Reading the interface between a minibinder and ThiS

The surface this binder covers on ThiS, a sulfur carrier protein from Shewanella, is a patch of strands and loops bordered by short helical stretches. Hydrophobic side chains lie there among charged ones and exposed backbone. The binder has 85 residues and meets the patch with its second and third helices.

Target sequence: MIQITINQQLENINTNVVLTELLDNKGISHNSVALVVNQRIIPRSQWHEYVCQPNDNIEFFSAVAGG

Starting binder: SEEERRRRRRRSHELIAELYAIGREVRRAIREGDKEGARRALRKFLQTLIELSQYATDPMFQPDLNEFLRMYKELRRMVRALMAQ

This is the structural model for those sequences.
């Protein structure tokens, strides 16, 4: 397991989780968000190949009222 | 295909132009003290940025994406300050 921050909350996740899997596990529609890792937007075309790293800071931005 | 790649680049440039225009709209609403207008324009900015992040497959747009993320966070801070008045 590795530790990351998602929307300012610490979470432990399995190693080798890519961003598409992270979104799927959280039930987040891929079409509804911008995804930011370490203050840089990751274009959707790269989500399937970016593997989460220890201490990554991940943010989802939704224009729909998403908590 | 090359045609699809050209369409994506064209759409990306359109979205970039829209983001600059919406950014000006947010700043205008803030100057006018228009709380609802500022909130609505900020949401439109984020919606457009989300769309750009999904269409902009060419790495040439990464600097634009990074700049608009920074701009969004600044505008959001300013709108939040307006709403707190």
């Amino acid at each position: 397991m590795i530790q990351i921050t998602i929307n300012q909350q610490l979470e432990n996740i399995n190693t080798n989780v890519v961003l598409t899997e992270l979104l799927d596990n959280k039930g987040i529609s891929h079409n509804s968000v911008a995804l930011v890792v370490n203050q840089r937007i990751i274009p959707r075309s790269q989500w399937h190949e970016y593997v989460c790293q220890p201490n990554d800071n991940i943010e989802f931005f939704s224009a729909v009222a998403g908590g | 295909s090359e045609e699809e790649r050209r369409r994506r680049r064209r759409r990306s440039h359109e979205l970039i132009a829209e983001l600059y225009a919406i950014g000006r709209e947010v700043r205008r609403a803030i100057r006018e003290g228009d709380k609802e207008g500022a909130r609505r324009a900020l949401r439109k900015f984020l919606q457009t940025l989300i769309e750009l992040s999904q269409y902009a497959t060419d790495p040439m747009f990464q600097p634009d994406l990074n700049e608009f993320l920074r701009m969004y966070k600044e505008l959001r801070r300013m709108v939040r300050a307006l709403m707190a008045q």

All the structures and binding effects here are computed predictions, and none has been measured. Each candidate makes one mutation in the binder and is compared with the current lead, initially the starting design.

Is L65P predicted to bind better or worse than the current lead? L65, in the binder's third helix, rests against target I41.

Result: Worse. Proline only grazes I41. Binder N66 gains contacts, but binder Q62, S53 and Q54 lose hydrogen bonds to the target backbone. Proline probably distorts the helix as well as removing hydrophobic contact.

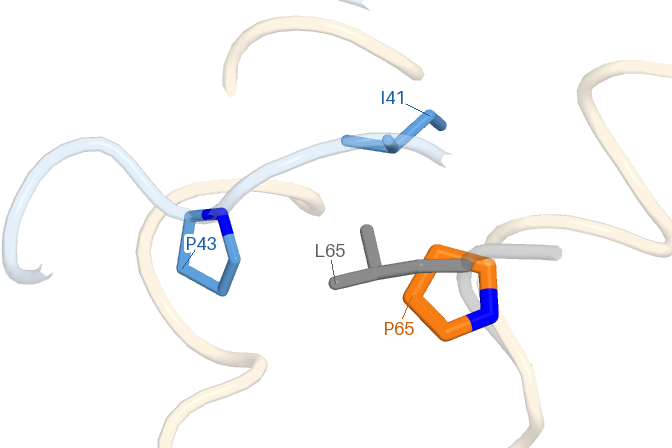
L65P near target I41 and P43, with the old side chain gray, the new one orange and target residues blue. Only one of the repeated predictions is pictured each time, with dashes for its possible hydrogen bonds; only those that persist from model to model count as bonds in the text.

What is L46F likely to do to binding? L46, in the binder's second helix, lies against target F61 and A63.

Result: Likely diminish it sharply. The binder can no longer be placed on the target with confidence. The space may be too tight for a rigid aromatic ring.

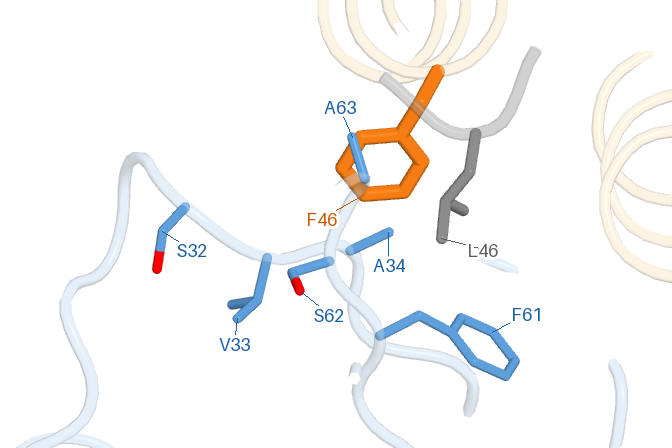
L46F with target residues including F61, S62 and A63.

How does R76A alter the way the binder recognises the target? R76, in the third helix, only brushes target F61.

Result: Predicted recognition worsens. Alanine makes no lasting contact. Binder Q62 gains contact with target R40, but the second helix loses its links to target H30, S32 and the R44 backbone. The arginine's faint contact does not readily explain this.

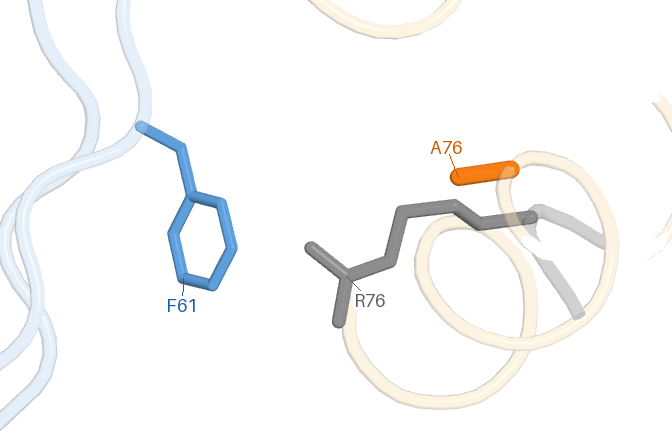
R76A beside target F61.

What effect does Q54G have on recognition? Q54, in the second helix, hydrogen-bonds to the backbone of target H30 and N31 and leans on N31 and R44.

Result: Predicted recognition looks essentially the same, and the lead stands. Glycine gives up those bonds and scarcely reaches R44, so they seem to contribute little overall, perhaps because water can satisfy the same groups.

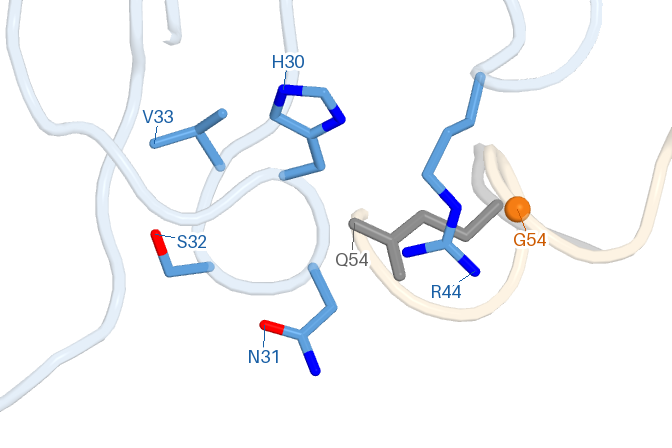
Q54G with target H30, N31 and R44.

What does N66W do to affinity? N66, in the third helix, sits just within reach of target R40 and I41.

Result: It lowers predicted affinity. Tryptophan settles against target Q39. Despite some new contacts elsewhere, binder L49 leaves target I41 and hydrogen bonds to the backbone of target H30 and R44 disappear. The large ring may shift the whole binder.

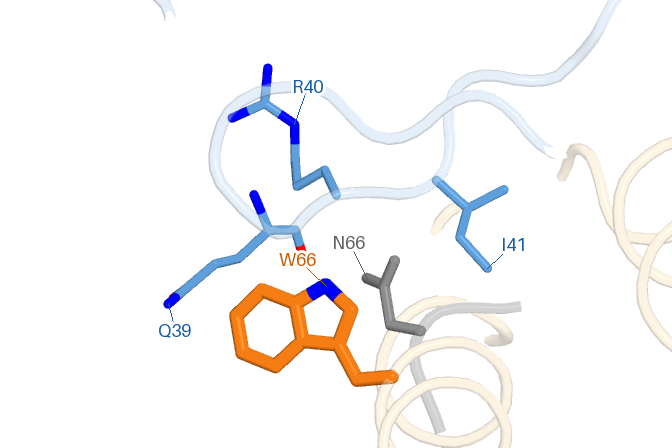
N66W with target Q39, R40 and I41.

Does the I50Y variant gain or lose affinity? I50, in the second helix, nestles among target S32, V33, A34 and S62.

Result: Much of the predicted affinity is lost, and no reliable bound arrangement emerges. Those small target residues probably let the helix approach too closely to leave room for tyrosine.

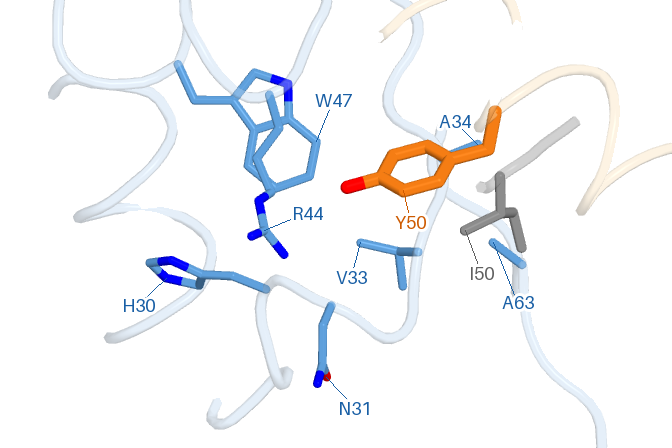
I50Y with target residues including V33, A34 and R44.

Is L46T predicted to bind better or worse than the current lead? The leucine it replaces contacts target F61 and A63.

Result: Better, and L46T becomes the current lead. Threonine keeps both contacts and adds target S62, while binder R43 reaches target A63 and binder L49 reaches F61. A shorter side chain seems to let the helix sit closer, consistent with phenylalanine's poor showing.

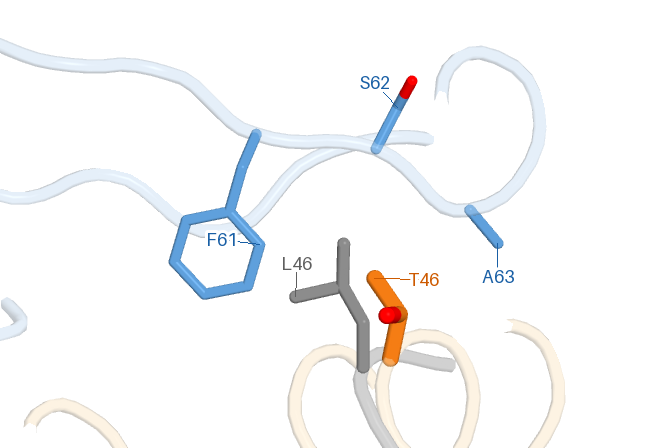
L46T with target F61, S62 and A63.

What is D58E likely to do to binding? D58 lies in the loop between the binder's second and third helices and has no persistent target contact.

Result: Likely diminish it. Glutamate makes no lasting contact either, so the interface offers no explanation. The shorter aspartate may help shape the loop.

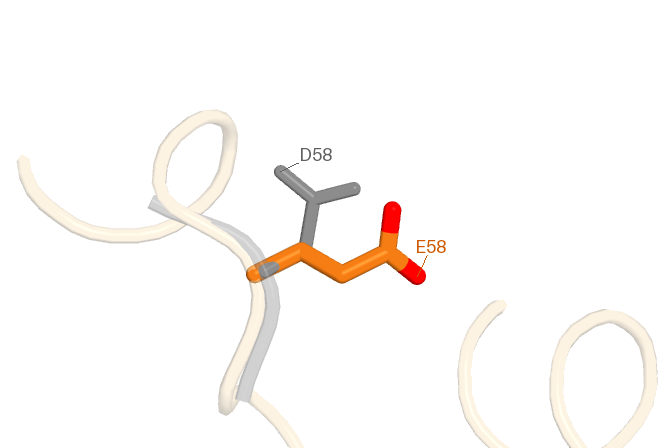
D58E, with no target residue close enough to be drawn.

How does T46Y alter recognition? The lead's threonine fits against target F61, S62 and A63.

Result: Predicted recognition worsens greatly, leaving the binder's position uncertain. Tyrosine and threonine both carry a hydroxyl, so size is the likelier problem, as it was for phenylalanine.

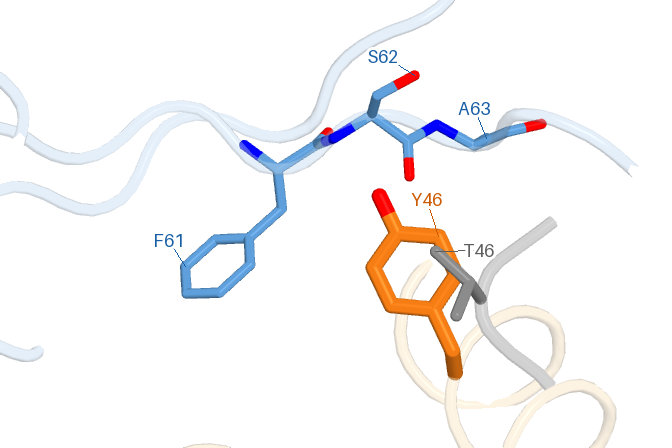
T46Y with target F61, S62 and A63.

What effect does Q54R have on recognition? In the current lead, Q54 hydrogen-bonds to the backbone of target H30 and lies along target R44.

Result: Predicted recognition suffers badly. The new arginine still contacts R44, bringing like charges together. Since glycine is tolerated here, repulsion is a likelier cause than the missing hydrogen bond.

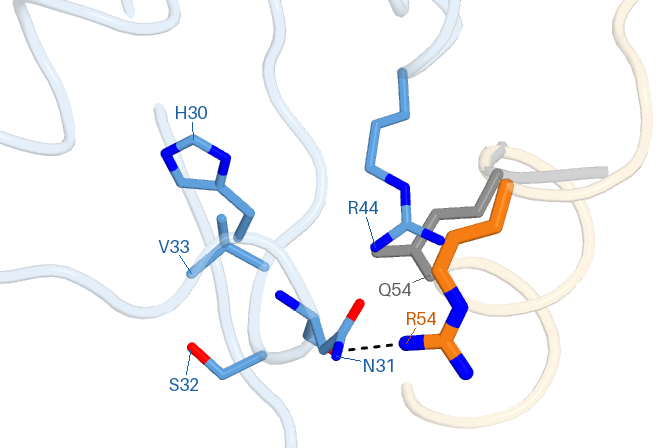
Q54R with target H30, N31 and R44.

What does N66D do to affinity? The asparagine makes only glancing contact with target R40 and I41.

Result: It raises predicted affinity, and the lead now carries L46T/N66D. Aspartate forms a salt bridge with R40. Binder I50 also reaches target F61, and binder Q54 contacts target N31 and bonds to the V33 backbone. Unlike tryptophan, aspartate adds a complementary charge without bulk, which probably explains the gain.

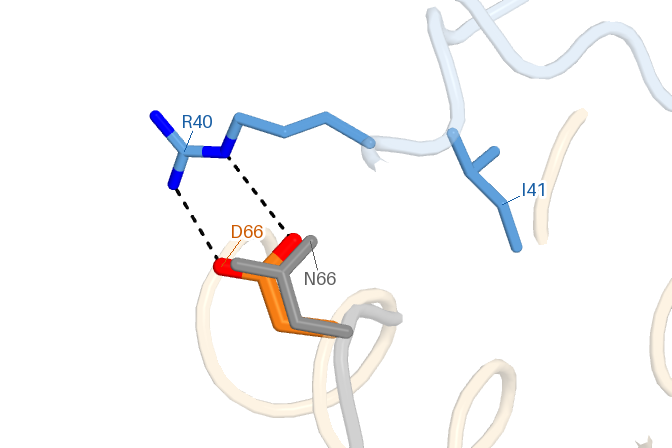
N66D with target R40 and I41.

Does the S53G variant gain or lose affinity? The backbone of S53, in the second helix, hydrogen-bonds to the backbone of target R44.

Result: Predicted affinity is lost. The hydrogen bond survives, so the contacts do not explain the drop. Glycine's flexibility may make the helix costlier to hold in place.

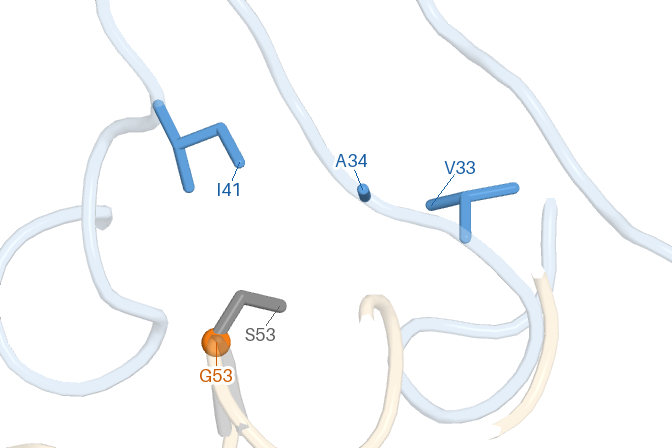
S53G near target V33, A34 and I41.

Is R43M predicted to bind better or worse than the current lead? R43, in the second helix, touches target A63.

Result: Neither, it is about the same, and arginine stays. Methionine touches A63 too, suggesting that this contact needs the side chain's length more than its charge.

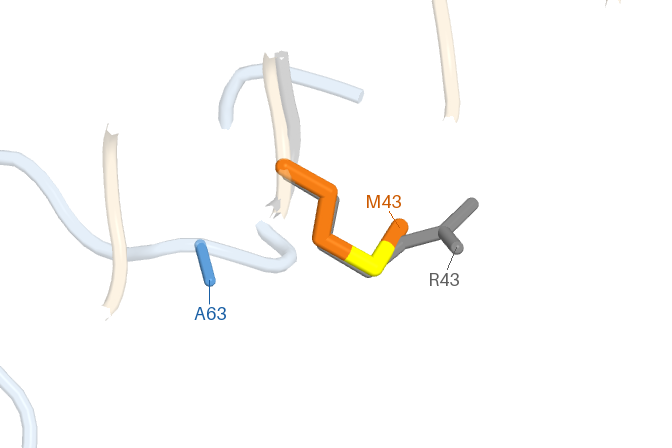
R43M beside target A63.

What is Q54G likely to do to binding in the L46T/N66D lead? Q54 now hydrogen-bonds to the backbone of target H30, N31 and V33 and rests on N31 and R44.

Result: Likely very little, and the mutation is not kept. Glycine retains only a faint contact with R44. Even this fuller set of hydrogen bonds appears dispensable.

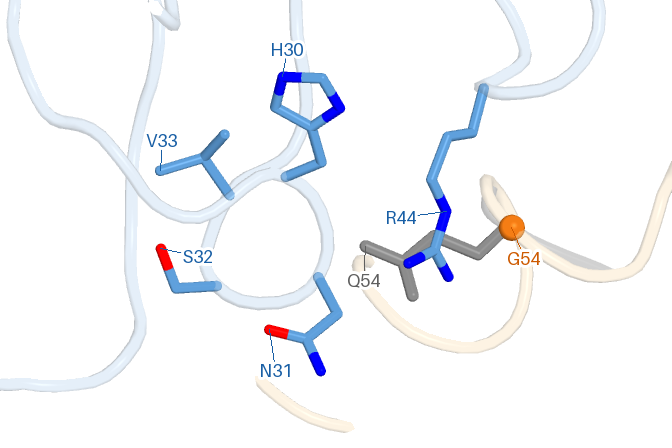
Q54G with target H30, N31, V33 and R44.

How does K73E alter recognition? K73, in the third helix, forms a salt bridge with target E59.

Result: Predicted recognition worsens. Glutamate puts a negative charge beside E59, while binder T46 loses target F61 and binder I50 loses target S32. Trading attraction for repulsion probably loosens the fit.

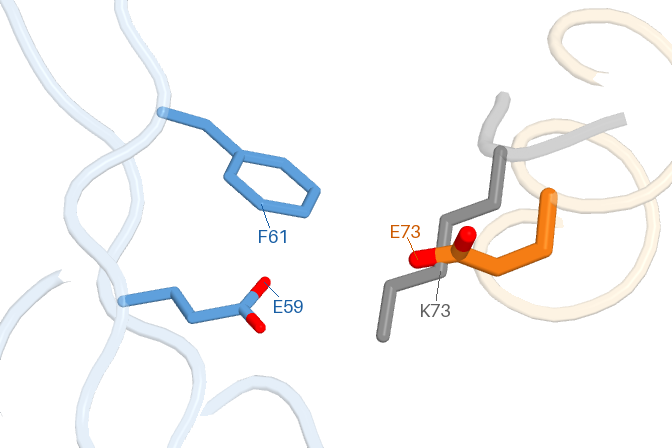
K73E with target E59 and F61.

What effect does I50V have on recognition? I50 now contacts target S32, V33, A34, F61 and S62.

Result: Predicted recognition looks essentially the same, so isoleucine stays. Valine holds on to only V33 and F61, and binder K73 gains a hydrogen bond to target Q39. The site seems to accept a little less bulk, though not tyrosine's extra volume.

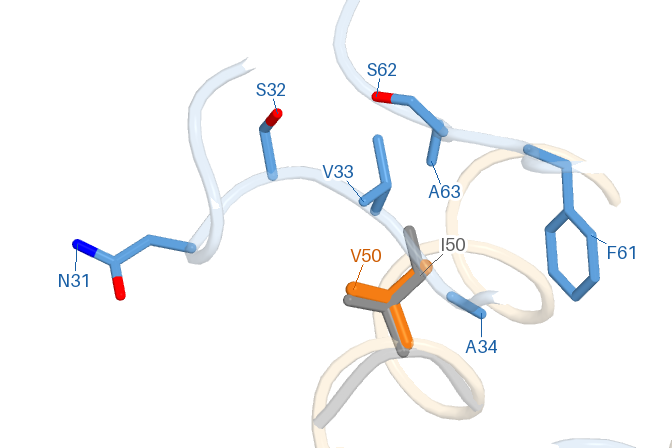
I50V with target residues including V33, A34 and F61.

What does Q47E do to affinity? Q47, in the second helix, lies against target A63.

Result: It leaves predicted affinity about unchanged and is not carried forward. Glutamate keeps the contact, although binder R43 loses its own with A63. The similar shape apparently suffices beside an uncharged alanine.

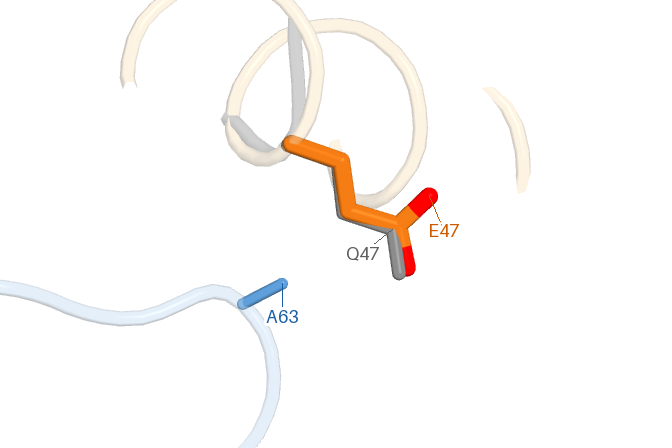
Q47E beside target A63.

Does the Q62K variant gain or lose affinity? Q62, in the binder's third helix, hydrogen-bonds to the backbone of target I41.

Result: Predicted affinity falls steeply. Lysine loses that bond and brings a positive charge close to target R40. Both changes probably hurt, and this candidate cannot separate them.

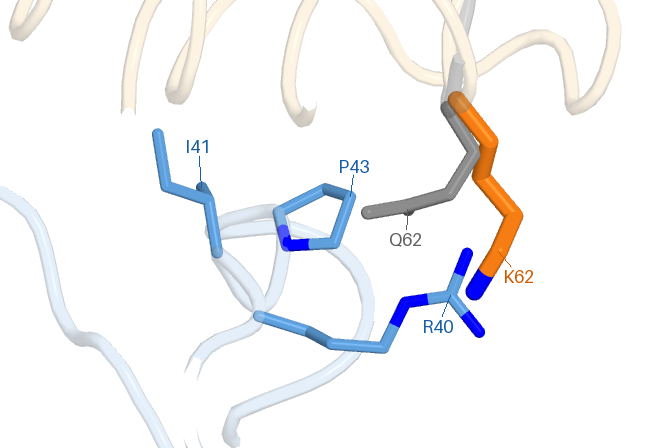
Q62K with target R40, I41 and P43.

The best design overall carries L46T/N66D. It is predicted to bind far better than the starting design, and its interface is modelled with confidence.

Final binder: SEEERRRRRRRSHELIAELYAIGREVRRAIREGDKEGARRALRKFTQTLIELSQYATDPMFQPDLDEFLRMYKELRRMVRALMAQ

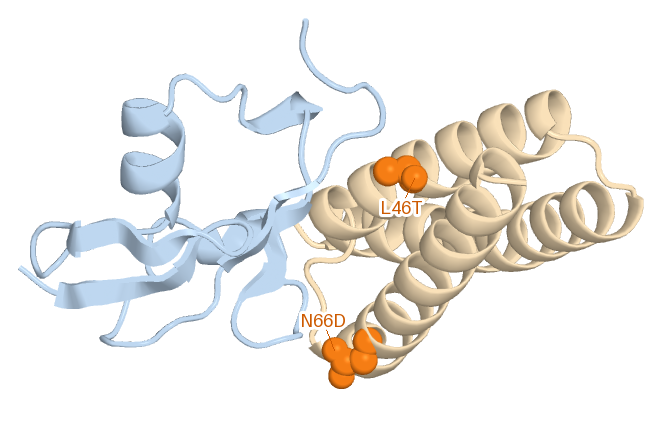
The whole final complex, with the target pale blue, the binder pale orange and the side chains that differ from the start as orange spheres.

The predictions favor a close, largely hydrophobic fit over target V33, A34, V36, I41, F61 and A63. Binder position 46 does best with compact threonine, and position 50 takes isoleucine or valine. Aromatic rings at either are strongly disfavored. Binder L65 covers target I41 and should not become proline. Binder L49, L69 and Y72 complete the cover over I41 and F61, though they are untested.

Around that core, the predictions favor matched charges: aspartate rather than tryptophan at binder 66 for target R40, and lysine rather than glutamate at binder 73 for target E59. Positive charge is best avoided at binder 54 and 62, which face target R44 and R40, and glutamine at 62 supplies a hydrogen bond to the target backbone. Binder positions 43, 47 and 54 tolerate some change, whereas S53, D58 and R76 are best retained, even though their contacts do not show why.